Mutating a minibinder against a phage minor capsid protein

The starting design was a helical minibinder of 84 residues, modelled against the strands and loops of a minor capsid protein from an unclassified Caudoviricetes phage. The target sequence may represent just one domain of that protein.

Target: MARSEVNYIYDAAAAFRAPGLAALTADATLGTFALDKLVNVRPSSQRGKLASQEYDIVIVVESAVTPNADETYRVNAVVDGVTVGSLLLAGAGQYVLCLDAATIEKVAATHAEIALALDVSGTAPSIKLSAWIV

Starting design: MSFLDELLDIALELERSERRIMREGRKFSPEKMARIRAAYRSSRKNIRIQIRNARRHAGSDAYRKELIRDIRRMIRRLYKLATA

Folding the sequences together gives this model.
Amino acid sequence: MARSEVNYIYDAAAAFRAPGLAALTADATLGTFALDKLVNVRPSSQRGKLASQEYDIVIVVESAVTPNADETYRVNAVVDGVTVGSLLLAGAGQYVLCLDAATIEKVAATHAEIALALDVSGTAPSIKLSAWIV
Amino acid sequence: MSFLDELLDIALELERSERRIMREGRKFSPEKMARIRAAYRSSRKNIRIQIRNARRHAGSDAYRKELIRDIRRMIRRLYKLATA
């Protein structure tokens, strides 16, 4: 994978959901993050702030069960009511959700926030996960 | 068609879509072409990551079906975005 050797380190200042929390068994809001804060945490972007950068969300699944083979887990990233990223999660591991910068540029208000939401389906879903933006 | 065959087909479908847009887009402004290239770059990265995850995880039948539908929907959306 491109950039596969990047080790992502959890960053509480950029987190949607902290590690170690209890399993989720239903749809849930994971948290929000203001995109302006990336500018304040990183060396400054020279030209484009939001639209010229690619933002990724790292999701770490501690566990995700499929006891009935019908369980699915999806994370949606939403900016101002518009989905700008969506990712299916299969099992334990690290995942990267790539945000659609073109869509964010079109829809984001000044000081846009990203909201992450978990969508689950199936008979007996249960998932433990954490997420932060990089 | 096997799940791995579907993943390969999707990668080829994305490549064909991008080549078509680059040929048809000779009349687009440089700014529109830059947005189109960025959208395809971002989608290629996303699709490669999702394929890698699919190959490394067992994944349920439900997961596999939804993944294929999602990626094909994304490729169709890219074409509509580029031609709108």

The binder sat on the target through its second and third helices and the loop between them. On helix 2, R41 and K45 formed salt bridges with target E54 and D56, while N46, I49, Q50 and N53 lay against target C98, V96, L87 and Y95. In the loop, H57 hydrogen-bonded to the backbone of target A92. On helix 3, Y63 and L67 covered target L88, and E66 and D70 paired with target R74.

All structures and effects on binding described here were computed, not measured.

Trial 1 combined N46V, R52V and S60W, which were predicted to impair binding severely. Binder N46 had rested against target C98 and S60 against target A69, while R52 had no stable partner. The variant could not be placed reliably on the target, so contacts could not explain the loss. The starting design remained the running best.

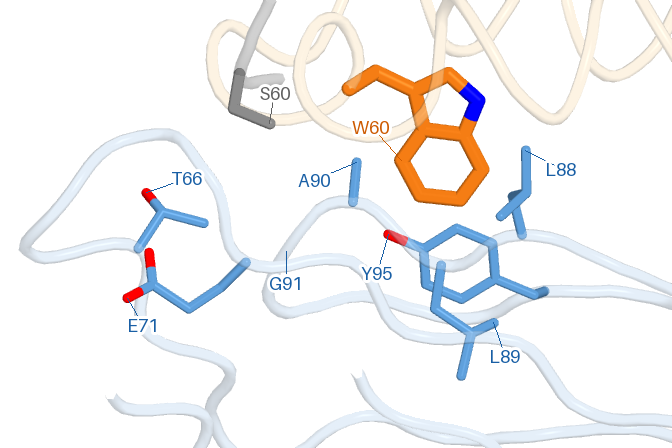
S60W, with the variant laid onto the earlier pose, showing the old side chain in gray, the new one in orange and target residues, including T66, E71 and A90, in blue. Throughout, dashed lines are the polar contacts of just the one model drawn; a bond that most other predictions lack is treated as absent in the text.

In trial 2, I10V, Q50E and M74K together appeared favorable to modelled binding. Position 10, on binder helix 1, stayed out of the interface, and E50 lay against target L87 as the glutamine had. On helix 3, K74 hydrogen-bonded to the backbone of target S86, where methionine had made no lasting contact. Lysine can donate a hydrogen bond to a backbone carbonyl, a plausible source of the gain, although this trial did not isolate it. All three mutations were carried forward.

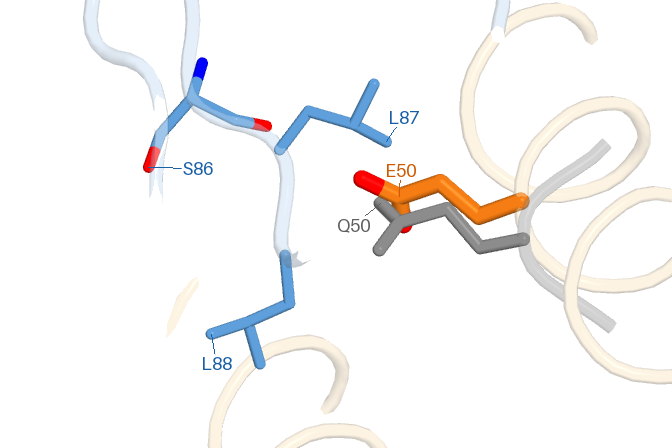
Q50E beside target S86, L87 and L88.

With R52Q, in trial 3, the predicted affinity stayed about where it was. In the running best, this helix 2 arginine leaned on target E5, whereas glutamine found no regular partner. That contact was probably worth little, and the mutation was not kept.

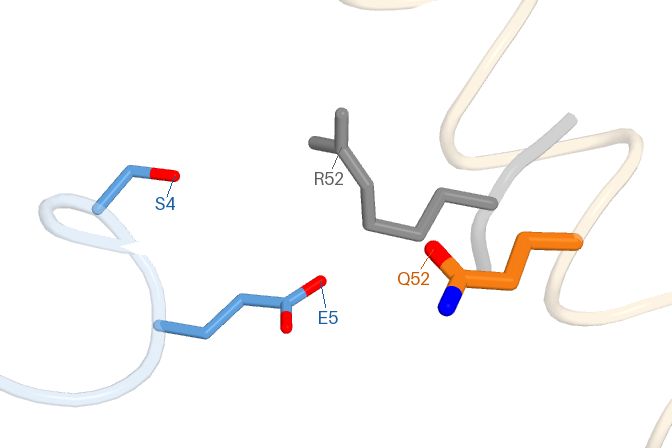
R52Q near target S4 and E5.

The trial 4 variant, carrying N46S, D70E and K74Y, was modelled as a much weaker binder. Binder N46 and K74 had hydrogen-bonded to the target backbone at C98 and S86, and binder D70 had formed a salt bridge with target R74. Such bonds depend on side-chain reach, which may have mattered, but the variant had no dependable placement from which to judge.

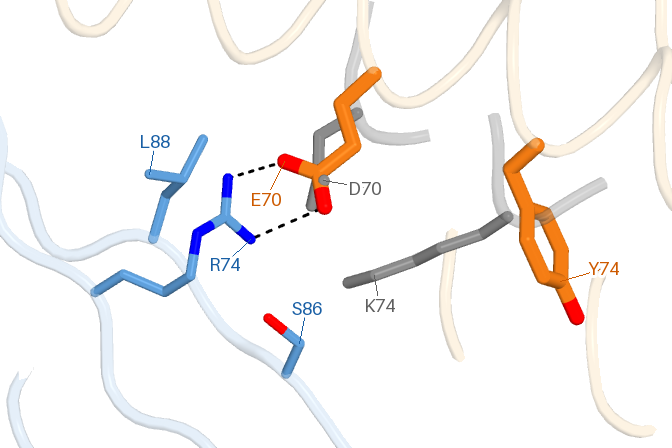
Binder D70E and K74Y with target R74, S86 and L88.

In trial 5, E66T, L67F and D70Q sharply lowered predicted binding. All three original helix 3 residues had touched target L88, and the two acids had paired with target R74. Removing their charges or crowding the leucine with a phenyl ring could each have been costly. The modelled complex was too uncertain to distinguish these possibilities.

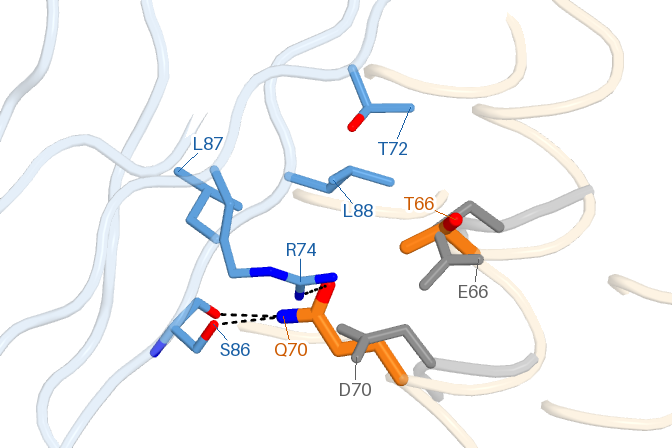
Binder D70Q and E66T with target T72, R74 and L88.

Trial 6 introduced L67K alone, which was predicted to impair binding greatly. Binder L67 had nestled against target L88, and with lysine no convincing bound arrangement emerged. A charged group is expensive to strip of water, so it was probably a poor substitute in a contact between two leucines.

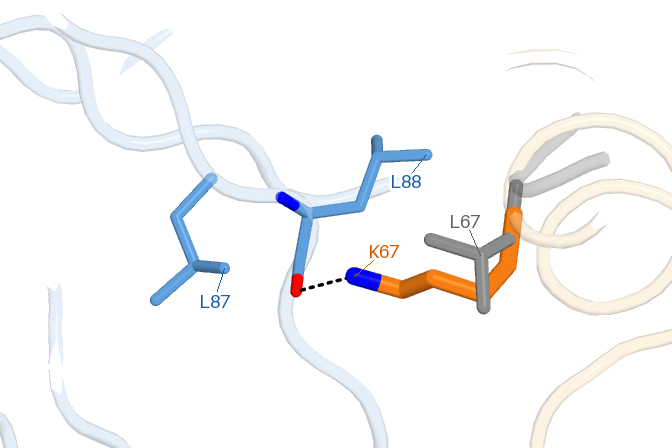
L67K beside target L87 and L88.

Placed in the running best in trial 7, E50V, A58V and R77Q seemed unfavorable to computed binding. V50 lost the contact that glutamate had made with target L87, V58 in the loop only grazed target A90, and position 77 on helix 3 had no stable partner either way. Valine may have been too short at position 50, though the three effects could not be separated.

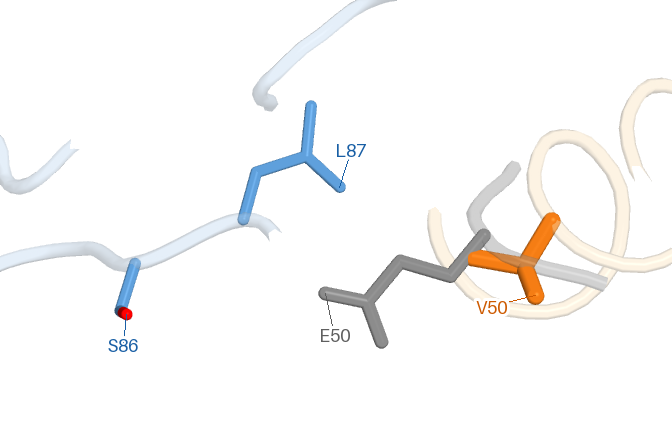
E50V near target S86 and L87.

With A62G, in trial 8, the predicted affinity fell. Binder A62, near the start of helix 3, had rested on target D70, while glycine instead made a hydrogen bond between its backbone and that of target A69. Glycine lacks a methyl group and tends to loosen helices, and the new bond apparently did not compensate.

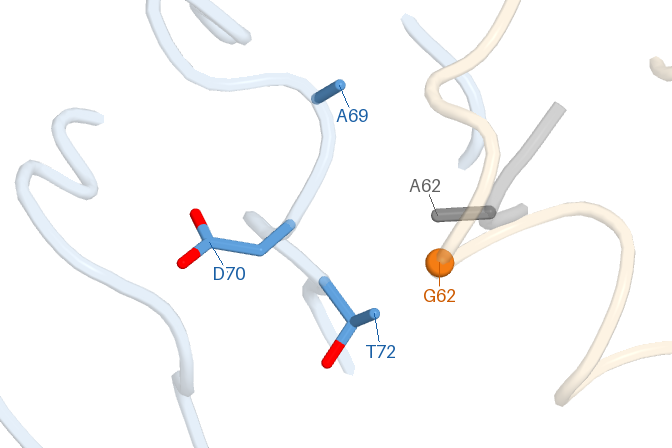
A62G with target A69, D70 and T72.

The trial 9 variant, with K45E, R52Y and S60E, was modelled as a weaker binder. E45 still touched target C98 and reached target R3, but lost the lysine's salt bridge with target E54. Y52 gave up the contact with target E5, and E60 gained a hydrogen bond to target T66. Placing an acid near target E54 and D56 was a likely cost, though it was not tested alone.

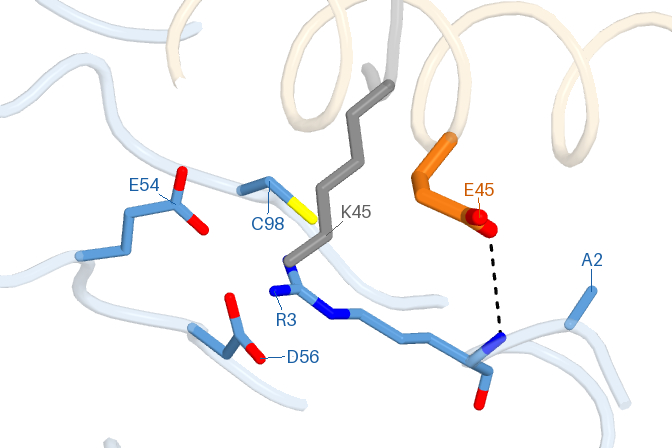
K45E among target R3, E54, D56 and C98.

In trial 10, S42A raised predicted binding. In the running best, this helix 2 serine had only brushed target E54, C98, L99 and D100. Alanine settled against target D100, while binder H57 gained a contact with target G91, and binder D61 met target A69 and formed a backbone hydrogen bond with it. Alanine favors helices and carries no hydroxyl needing a partner, which may have suited this close approach. S42A joined the running best.

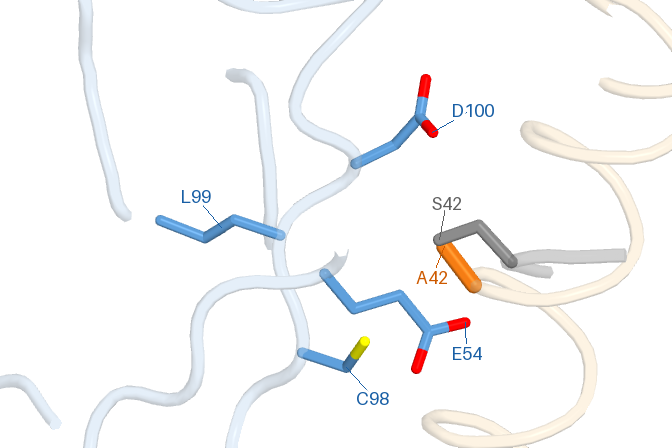
S42A with target E54, C98, L99 and D100.

Trial 11 made K45R, which probably impaired binding, according to the prediction. Arginine kept the lysine's salt bridges with target E54 and D56 and its contact with target C98, so the local contacts did not explain the decline. Farther away, binder D61 let go of target A69, and binder D70 of target L88. The larger charged group may have subtly changed how the binder sat.

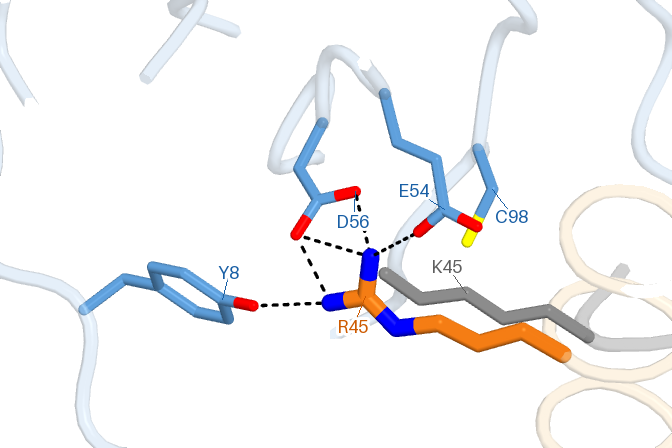
K45R with target Y8, E54, D56 and C98.

In trial 12, H57R appeared unfavorable to modelled binding. The loop arginine retained the contact with target A90 and the hydrogen bond to the backbone of target A92, and traded target G91 for a hydrogen bond and packing with target Y95. However, binder D61 and D70 again parted from target A69 and L88. A compact ring may fit this target loop better than a long, flexible chain.

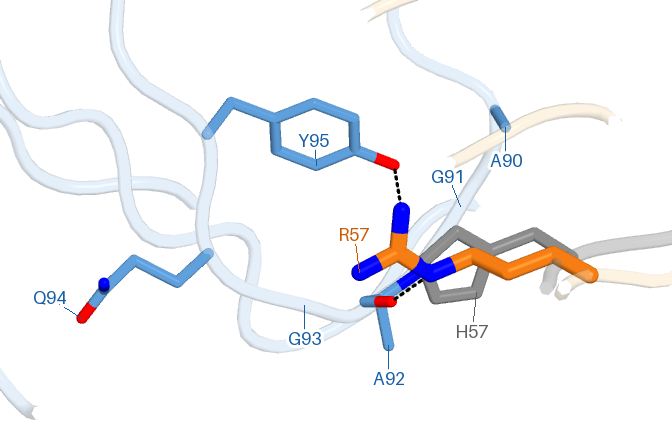
H57R beside target A90, G91, A92 and Y95.

With K45Y, in trial 13, the computed affinity dropped. Tyrosine spread across target R3, S4, V96 and C98 but could not form the salt bridges with target E54 and D56, and the same distant contacts of binder D61 and D70 disappeared. Broader packing seemed an inadequate replacement for lysine's combination of charge and shape.

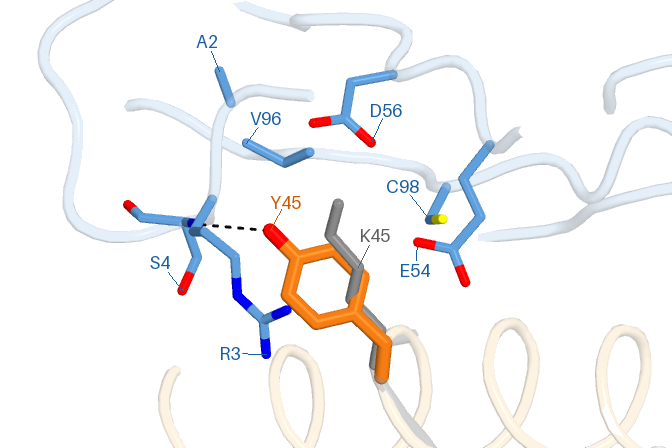
K45Y among target R3, S4, E54, D56, V96 and C98.

The R41L variant of trial 14 was modelled as a far weaker binder. On helix 2, arginine had lain against target E54, which leucine scarcely reached. Binder R35 picked up target A102, but H57 lost target G91 and D61 lost target A69. A long, positive side chain probably suited this acidic patch, even though R41 had shown no salt bridge in the running best.

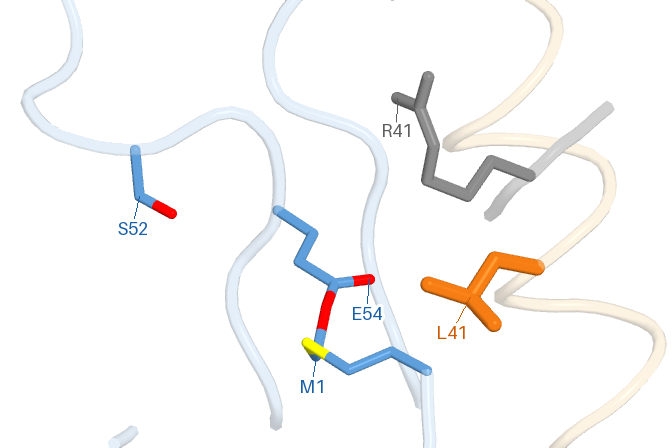
R41L near target M1, S52 and E54.

In trial 15, K45P greatly lowered predicted binding. Proline kept none of the lysine's contacts with target E54, D56 and C98. The binder shifted, taking I49 off target V96 and Y63 off target L88 and L89. Proline lacks the backbone hydrogen that helical bonding requires, so it likely distorted helix 2 as well as removing a charge.

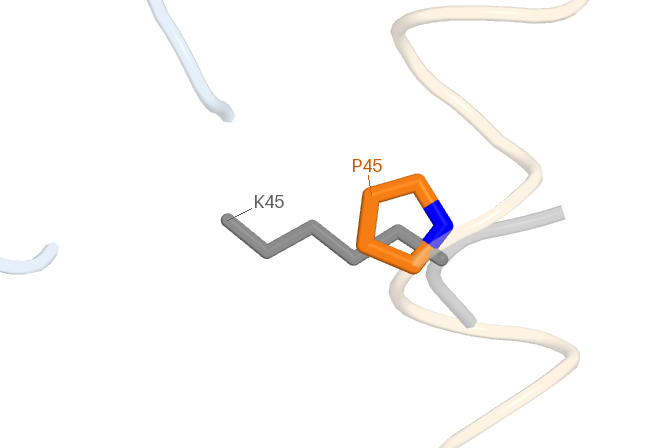
K45P, with the old binder laid onto the new pose and no target residue close enough to draw.

Trial 16 tested R64A, which was predicted to impair binding severely. Neither residue at this helix 3 position made a lasting contact with the target. Elsewhere, binder A42 moved from target D100 to C98, D61 lost its packing against target A69, and R35 and K74 gained packing against target A102 and S86. These changes did not explain so large a loss. The arginine may have supported the binder's own fold or charge balance.

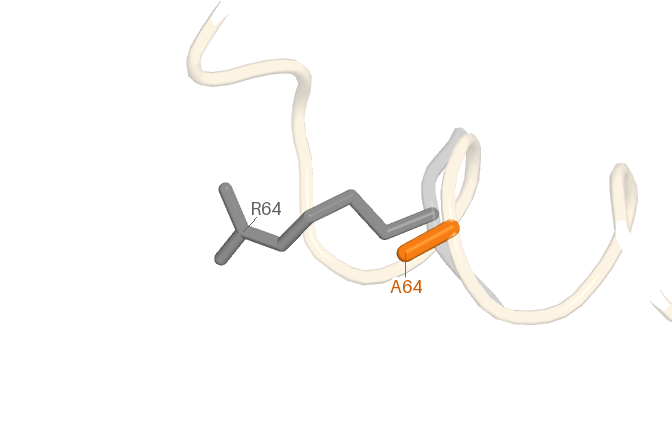
R64A, with no target residue close enough to draw.

In trial 17, K45V, E50Q and N53L together seemed highly unfavorable to computed binding. Along helix 2, K45 had paired with target E54 and D56, E50 had touched target L87 and hydrogen-bonded to the backbone of target L88, and N53 had rested on target Y95. The variant's position on the target was unresolved. Losing lysine was a reasonable suspect given its other replacements, but the other two mutations could not be judged separately.

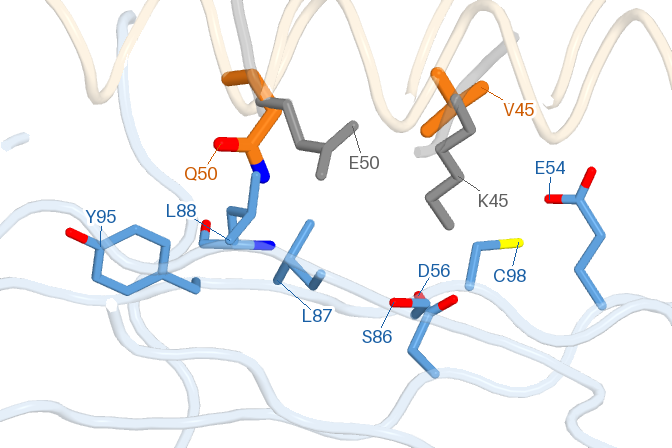
K45V and E50Q, with the variant laid onto the earlier pose, near target E54, D56, L87, L88 and C98.

With K74Y alone, in trial 18, the predicted affinity fell steeply. Tyrosine lost the hydrogen bond to the backbone of target S86 and found no replacement. Binder R35 and A42 gained contacts with target A102 and E54, while H57 and D61 lost theirs with target G91 and A69. As methionine had also lacked the bond to target S86, the result supported the inference that lysine's amino group was useful here.

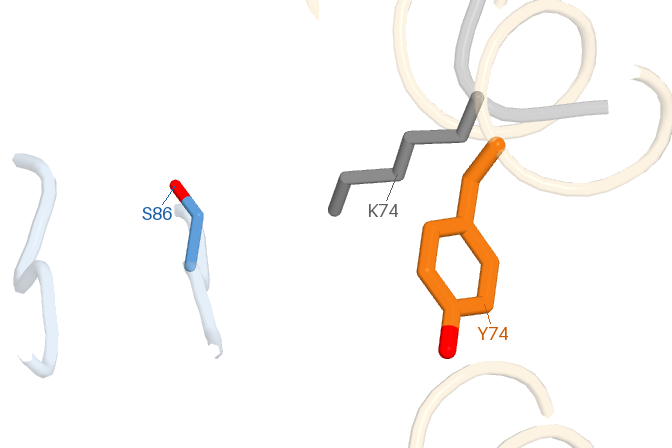
Binder K74Y near target S86.

The N53M variant of trial 19 was modelled as a much stronger binder. Asparagine had touched target Y95, and methionine lay against both Y95 and G93. Its flexible, nonpolar chain probably fitted the aromatic ring and the open surface beside the glycine. The binder also shifted, bringing R35 to target A102, A42 to target C98, and R41 into a hydrogen bond with the backbone of target S52. In exchange, K45 lost its salt bridge with target D56, and S60 left target T66 and E71. The mutation was kept.

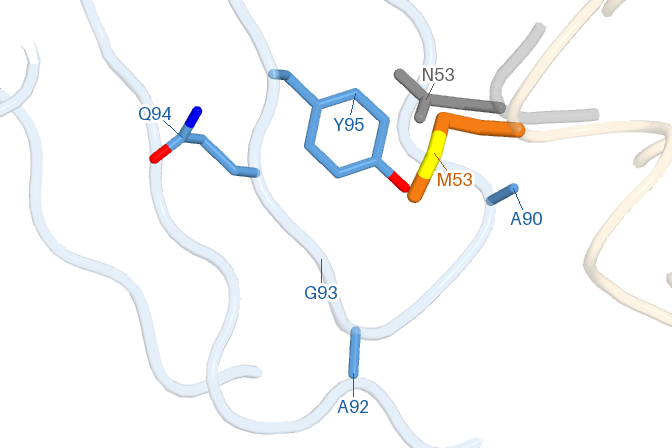
N53M with target A90, A92, G93, Q94 and Y95.

The best design overall carried I10V, S42A, Q50E, N53M and M74K. It was predicted to bind far better than the starting design, and its interface was modelled with confidence.

Final design: MSFLDELLDVALELERSERRIMREGRKFSPEKMARIRAAYRASRKNIRIEIRMARRHAGSDAYRKELIRDIRRKIRRLYKLATA

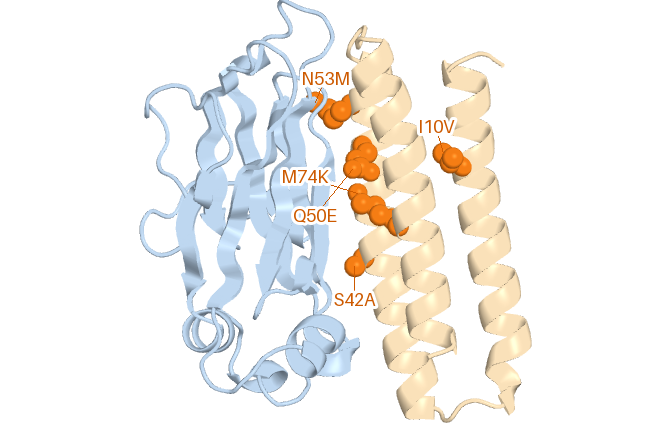
The whole final complex, with the target in pale blue, the binder in pale orange and the side chains that differ from the start as orange spheres.

Against this target, the predictions favor a binder whose helix 2 presents positive side chains to the acidic patch around target E54, specifically arginine at 41 and lysine at 45. They favor a small alanine at 42, close to target C98, and a flexible, nonpolar methionine at 53, against target G93 and Y95. Between these, binder N46 and E50 bonded to the target backbone and I49 covered target Y95 and V96, although none of the three was tested alone. In the binder loop, histidine is preferred to arginine at 57.

On helix 3, the predictions favor alanine at 62, a hydrophobic L67 joining Y63 over target L88, and a lysine at 74 that can reach the backbone of target S86. Acids at binder 66 and 70 appear suited to target R74, though that evidence came from combined mutations. The changes to avoid are proline at 45 or glycine at 62, a positive charge against target L88, tyrosine in place of either interface lysine, and the removal of R41 or R64. The predicted cost of losing R64 suggests that even a residue with no steady partner on the target can be worth preserving.